Changing a minibinder against a stress-response A/B barrel protein

The target is a stress-response A/B barrel domain-containing protein.

Target sequence: MIRHIFMATAKEGTPDEVINRKMDEMRAMKDSVPAIQAITVARNLGWAGPANVVTMTVDVKDKAGFDALLASPAHCEVADKAVEAFRTDNFVMAQIEL

Starting binder sequence: MDEREARIAALVEEGTQAAADEVLRILKGMGTREIRRIIRRLRQTQPAAFFAMQQKMAQLPDEEDREFALELKARQGR

Computed backbone of the complex, before any changes:
Amino acid sequence: MIRHIFMATAKEGTPDEVINRKMDEMRAMKDSVPAIQAITVARNLGWAGPANVVTMTVDVKDKAGFDALLASPAHCEVADKAVEAFRTDNFVMAQIEL
Amino acid sequence: MDEREARIAALVEEGTQAAADEVLRILKGMGTREIRRIIRRLRQTQPAAFFAMQQKMAQLPDEEDREFALELKARQGR
């Protein structure tokens, strides 16, 4: 099992409604991407680190599942629209073995 | 696939900063429809390597290069 971790910083001035809509679209990938075993999307609580960060975790079975996620139409649409709410110059990504 | 597309695919797989710089130089010499087709194919055939390449391009020191890399996403969505 592989956990893909993604963190994005919201652009200054982006309305919470826009950010919330993006987060809902990210969660909705679970319904259209069979490779996704589990997905969590949440805002950083800001107790330590910047509060304007959204974190997503996606669990896939292996590298092939990860590649299928990235290539899926649902993920491509989410990624293409990310610039509407998130900075694109400081994404953080990691893949860890569970 | 033409010679330029094959070279881009190989550079994306290599995944170094120098490879990212070379991909940008090649793409800047292409038309929008051709770029869109190549990017769509890379997202299907080398999704992880392509996404990593985009991240390297978004961090380039030259603002004009960063803006071009951002336009690659817009050209996908349009």

All structures and outcomes here are computed rather than measured, so real binding may differ.

What is the expected effect of the binder change Q54F?

Prediction: It should enhance binding. Q54, on binder helix 4, has no steady partner, whereas phenylalanine rests against target F91, plausibly burying nonpolar surface between the rings. Binder Q59 also gains contact with target D89, and binder K73 hydrogen bonds to the backbone of target A79. This variant becomes the reference, the best design so far, on which the next step builds.

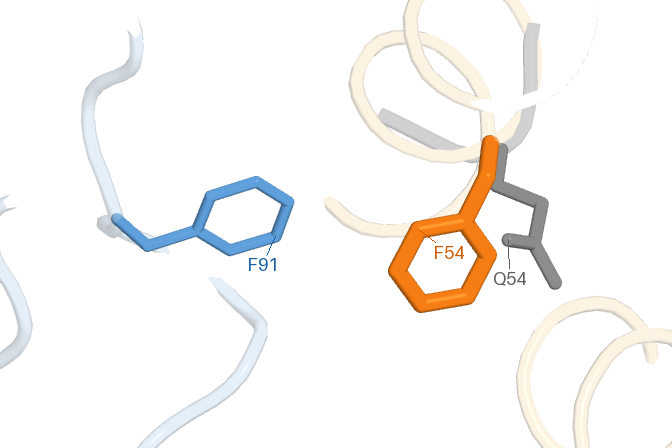
Q54F beside target F91, with the old side chain gray, the new one orange and the target blue. These views use one predicted model apiece and draw its polar contacts as dashes; the text follows the consensus of the predictions, so the two can differ.

What's the verdict on Q44I?

Prediction: Unfavorable, with much weaker binding. Q44, on binder helix 3, hydrogen bonds to the backbone of target A71. Isoleucine's side chain cannot do that, which may be why the binder can no longer be placed reliably.

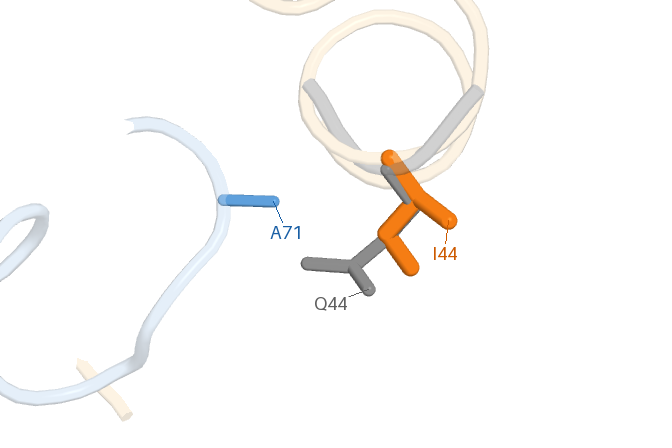
Q44I beside target A71.

For binding to the target, is Q76L an upgrade or a downgrade?

Prediction: A large downgrade. Q76, on binder helix 5, only grazes target D80, yet with leucine the binding arrangement becomes uncertain. So faint a contact does not explain the loss.

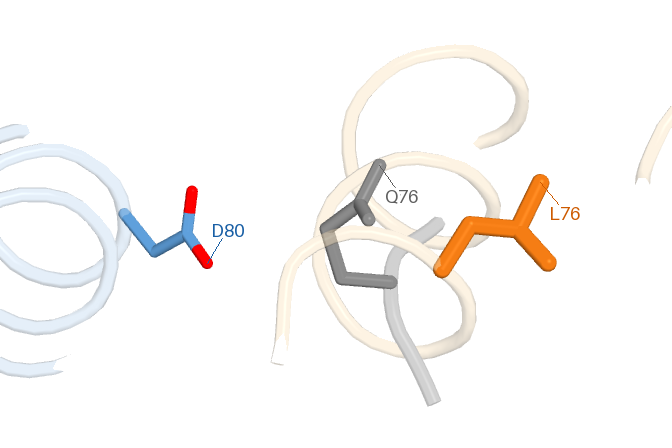
Q76L near target D80.

Relative to the reference, is A48K/Q55S/K73Y a tighter or a looser binder?

Prediction: Far looser. In the reference, binder A48 sits against target F66. Binder Q55 lies against target F91 and M93 and hydrogen bonds to the F91 backbone, while binder K73 reaches target D80 and the A79 backbone. The variant has no dependable placement, and no single change can be blamed.

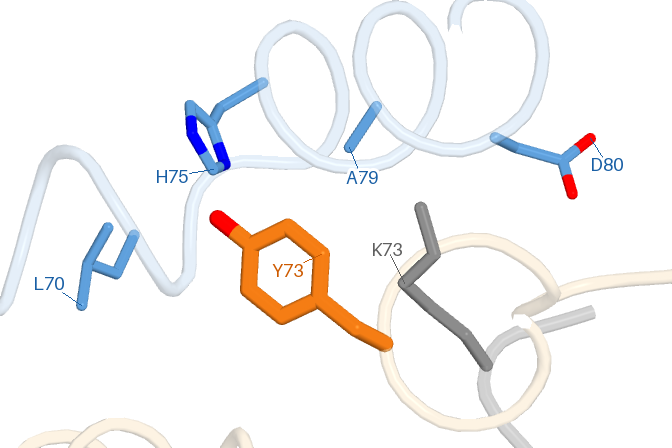
K73Y with target L70, H75, A79 and D80.

Is Q55D an upgrade?

Prediction: No, a large downgrade. Aspartate is shorter than glutamine and lacks its amide donor, so it probably cannot keep the bond from binder helix 4 to the target F91 backbone, or reach M93 on the same strand. The binder's position becomes unclear.

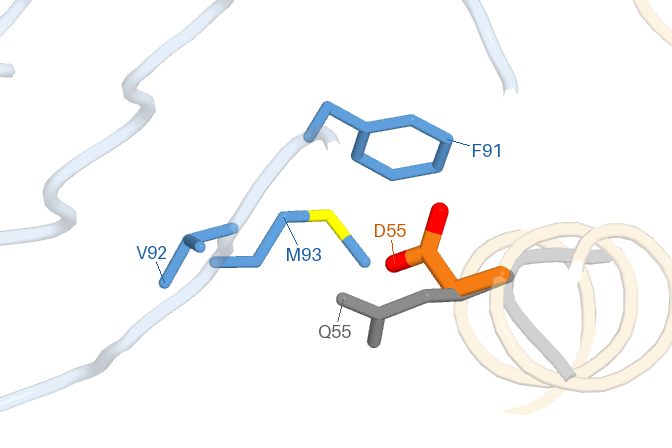
Q55D laid onto the earlier design's pose, with target F91, V92 and M93.

Is Q59K enhancing, neutral or detrimental for affinity?

Prediction: Detrimental. Q59, on binder helix 4, touches target D89 and hydrogen bonds to the target F91 backbone. Lysine might seem suited to a nearby aspartate, but no trustworthy complex emerges, suggesting that the amide's fit matters more than charge pairing.

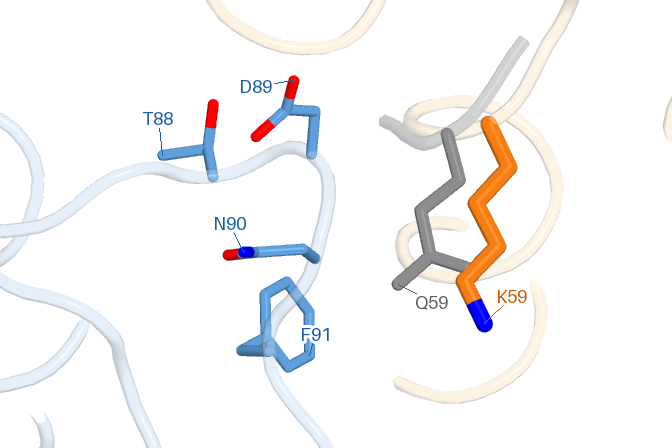
Q59K with target T88, D89, N90 and F91.

What should Q44M do to binding?

Prediction: It should diminish binding greatly. Methionine resembles glutamine in length and flexibility but cannot donate a hydrogen bond to the target A71 backbone. Placement is again uncertain, so similar shape seems insufficient.

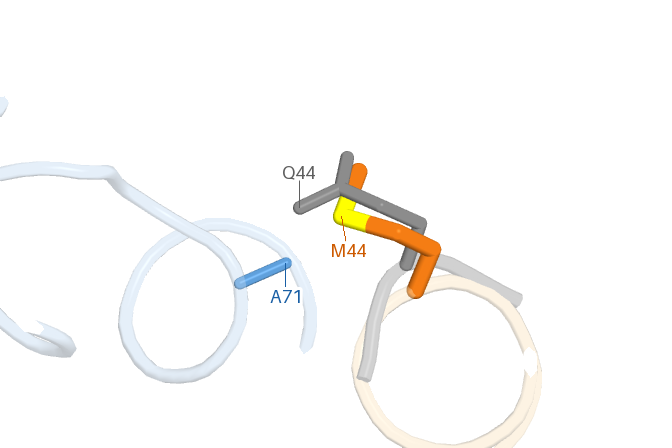
Q44M beside target A71.

What's the verdict on Q59H?

Prediction: Unfavorable, with far weaker binding. Histidine can form hydrogen bonds, but its shorter, stiffer side chain may not reach the target F91 backbone and D89 as glutamine does. The modelled complex is too doubtful to confirm this.

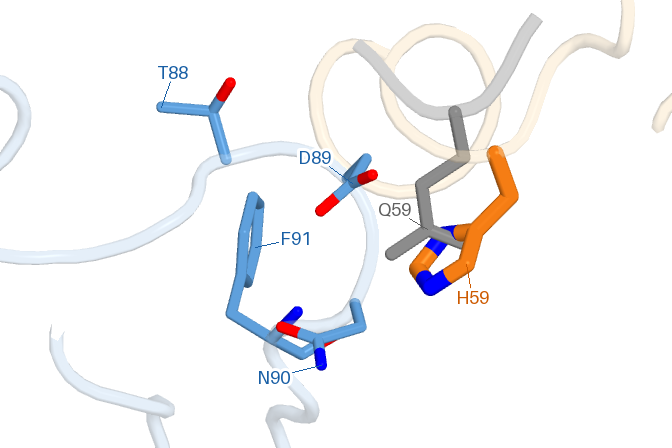
Q59H with target T88, D89, N90 and F91.

Is A48Y an upgrade or a downgrade for binding?

Prediction: A severe downgrade. The methyl group of A48, on binder helix 4, nestles against F66 on a target helix. Tyrosine probably needs more room than this spot offers, and the binder finds no convincing fit.

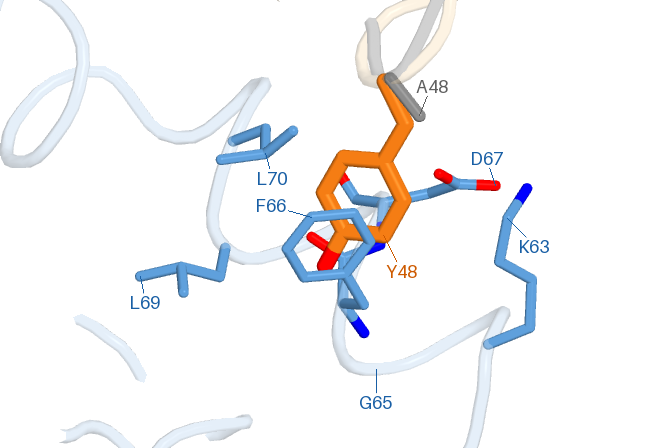
A48Y laid onto the earlier design's pose, with target K63, F66, D67 and L70.

Does F54Y bind more tightly or more loosely than the reference?

Prediction: More loosely. The ring still meets target F91, and binder K73 even gains packing against target A79. The contacts do not explain the decline, though the added hydroxyl may be costly to bury. Phenylalanine stays.

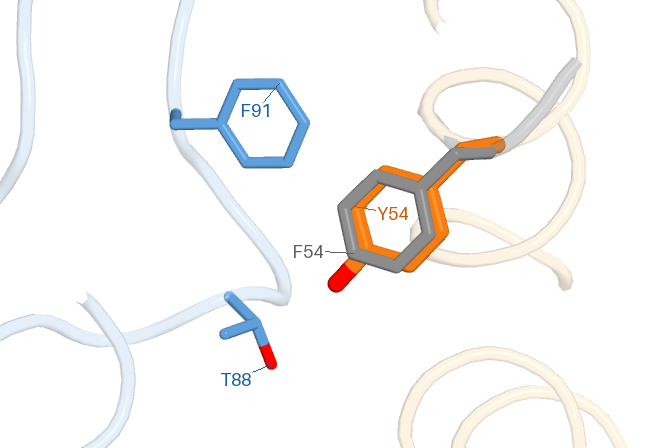
F54Y with target T88 and F91.

Is F50W an upgrade?

Prediction: Yes, a large one. Neither residue at this position on binder helix 4 makes steady contact with the target, but binder A58 now meets target T88. The benefit appears indirect: perhaps the larger ring adjusts the binder's own packing and seats the helix better. The reference now carries Q54F/F50W.

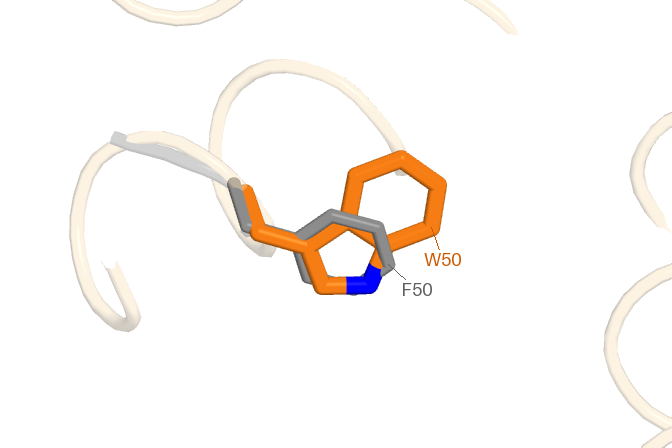
F50W, with no target residue close enough to draw.

How would you classify the effect of A48L on affinity?

Prediction: Strongly detrimental. Leucine is nonpolar, which ought to suit target F66, yet alanine's contact gives way to an unreliable placement. As with tyrosine, bulk is the likely problem.

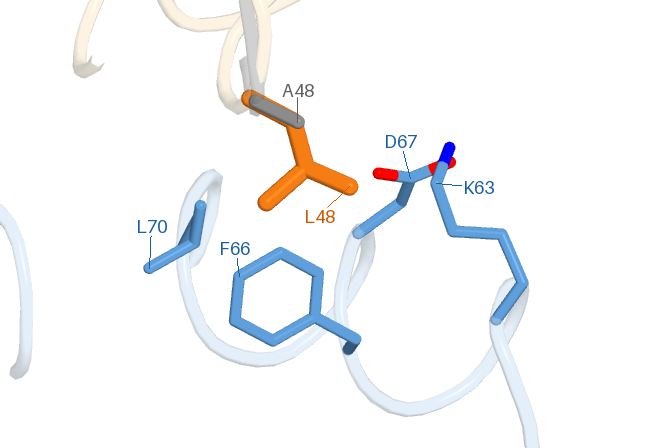
A48L laid onto the earlier design's pose, with target K63, F66, D67 and L70.

What effect do you expect from A48S?

Prediction: Greatly diminished binding. Serine keeps the contact with target F66 and adds hydrogen bonds to target K63 and D67, while binder R43 gains one to the target C76 backbone. However, binder Q55, A58 and L70 lose their packing against target M93, T88 and V83, respectively. Even a small polar addition may shift the binder, trading distant packing for local bonds.

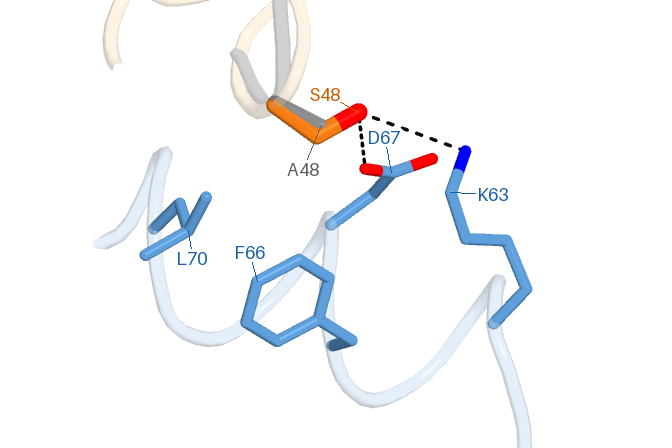
A48S with target K63, F66, D67 and L70.

What's the verdict on Q59K, now that the binder carries W50?

Prediction: Unfavorable, this time with much weaker binding. Glutamine still engages target D89 and the F91 backbone in the reference, and lysine again leaves the complex ill defined. W50 apparently does not make that amide dispensable.

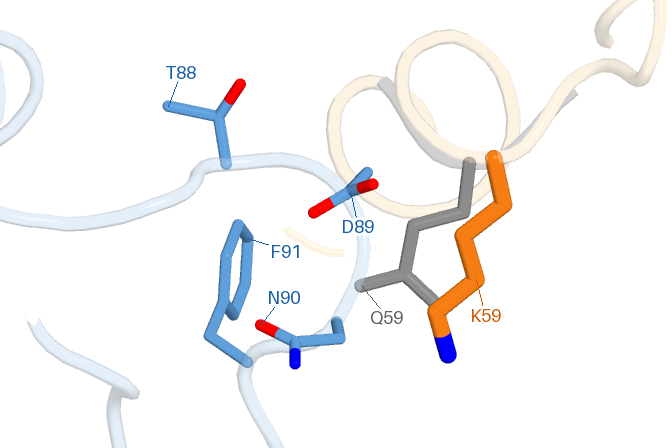
Q59K beside target T88, D89, N90 and F91.

For binding, is Q44V an upgrade or a downgrade?

Prediction: A steep downgrade. Valine gives no credible binding arrangement. Like isoleucine and methionine, it lacks a side-chain donor for the target A71 backbone, the simplest reading of all three results.

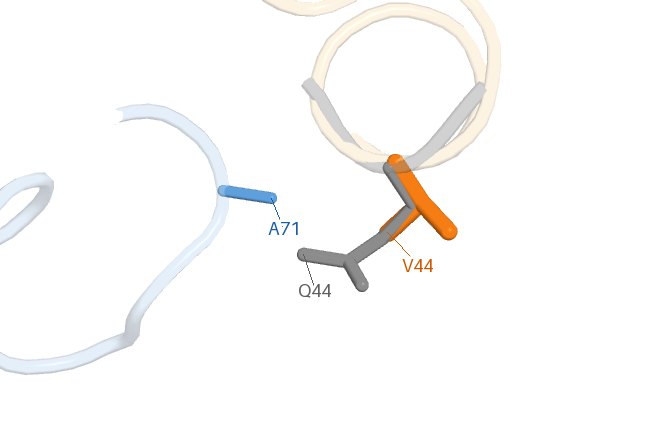
Q44V beside target A71.

Is F51M/A52I/F54A tighter or looser than the reference?

Prediction: Much looser. Before the changes, binder F51 lies against target L70, H75 and A79, binder A52 brushes target M93, and binder F54 meets target F91. Afterward, the binder's placement is in doubt. Losing both rings from helix 4 is a plausible cause, but crowding by isoleucine could also contribute.

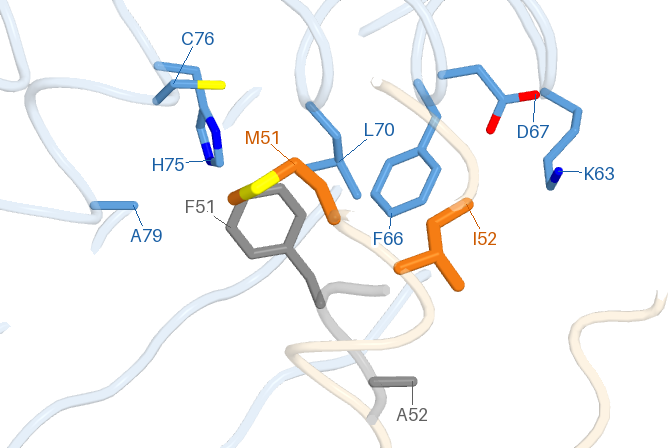
F51M and A52I with target residues including F66, L70, H75 and A79.

Is Q17E/Q76L/G77A an upgrade?

Prediction: Yes, an upgrade. Binder positions 17, on helix 2, and 77, on helix 5, have no steady target contact before or after, and binder L76 skims target D80 as glutamine did. The contacts leave the gain unexplained. Alanine generally favors a helix more than glycine does, but no change can be credited alone. Since Q76L by itself fared badly before W50 arrived, context seems to matter. All three changes join the reference.

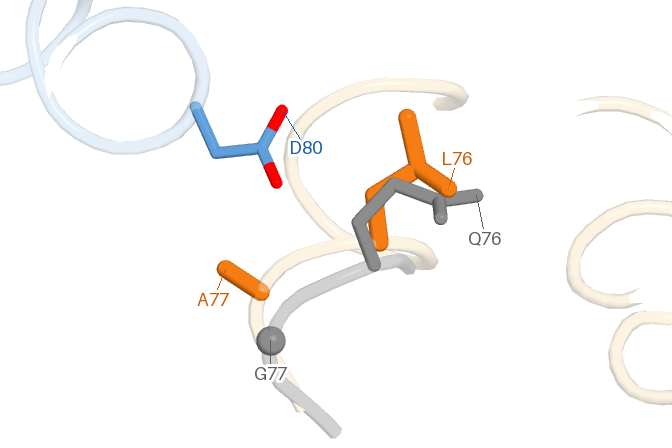
Q76L and G77A near target D80.

Would you class R43Y as enhancing, neutral or detrimental?

Prediction: Strongly detrimental. R43, on binder helix 3, rests against target C76 and forms a salt bridge with target D80. Tyrosine has neither the charge nor the flexibility, which may explain why the binder has no clear position.

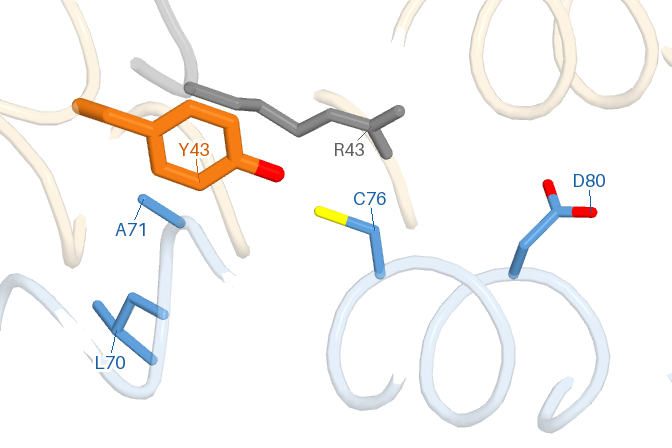
R43Y with target L70, A71, C76 and D80.

What is the expected effect of R4D on binding?

Prediction: Essentially none. Neither residue at this position on binder helix 1 steadily touches the target, which may be why charge reversal is tolerated. The reference keeps R4.

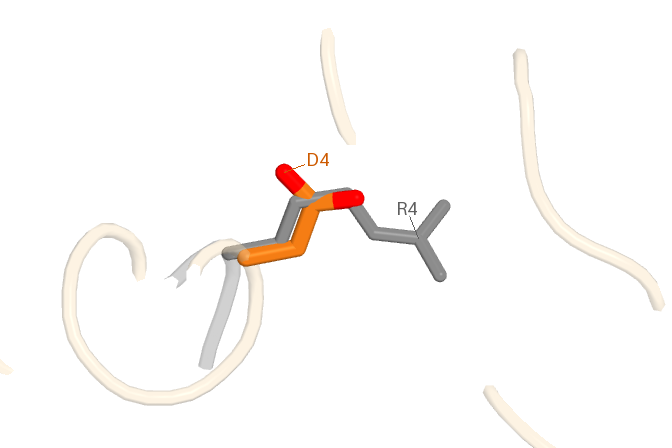
R4D, with no target residue close enough to draw.

The best design overall carries Q17E/F50W/Q54F/Q76L/G77A. It is predicted to bind far better than the start, with a confidently modelled interface.

Final binder sequence: MDEREARIAALVEEGTEAAADEVLRILKGMGTREIRRIIRRLRQTQPAAWFAMFQKMAQLPDEEDREFALELKARLAR

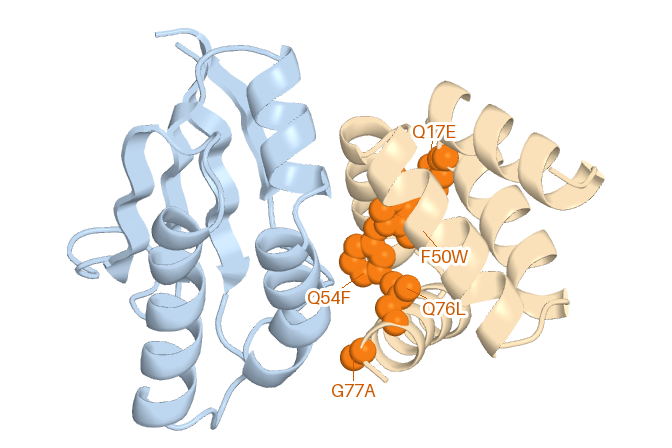
The whole final complex, with the target pale blue, the binder pale orange and the changed side chains as orange spheres.

What, then, does this target want from a binder? The predictions favor a closely fitted helix 4. Binder P47 lies against target D67, L70 and A71, and a small, nonpolar A48 meets target F66. Binder F51 covers target L70, H75 and A79, while binder position 54 meets target F91 better as phenylalanine than as glutamine or tyrosine. Binder A58 and L70 add packing at target T88, the latter also at target V83. Tryptophan at binder position 50 helps without steady contact of its own.

Around this packing, the predictions favor long polar side chains: binder Q44 for the target A71 backbone, binder Q55 and Q59 for the target F91 backbone, and positively charged binder R43 for target D80. Binder K73 also pairs with that aspartate and bonds to the target A79 backbone, though it is never changed alone. The predictions argue against bulk or a hydroxyl at binder position 48, nonpolar residues at 44, aspartate at 55, lysine or histidine at 59, and tyrosine at 43.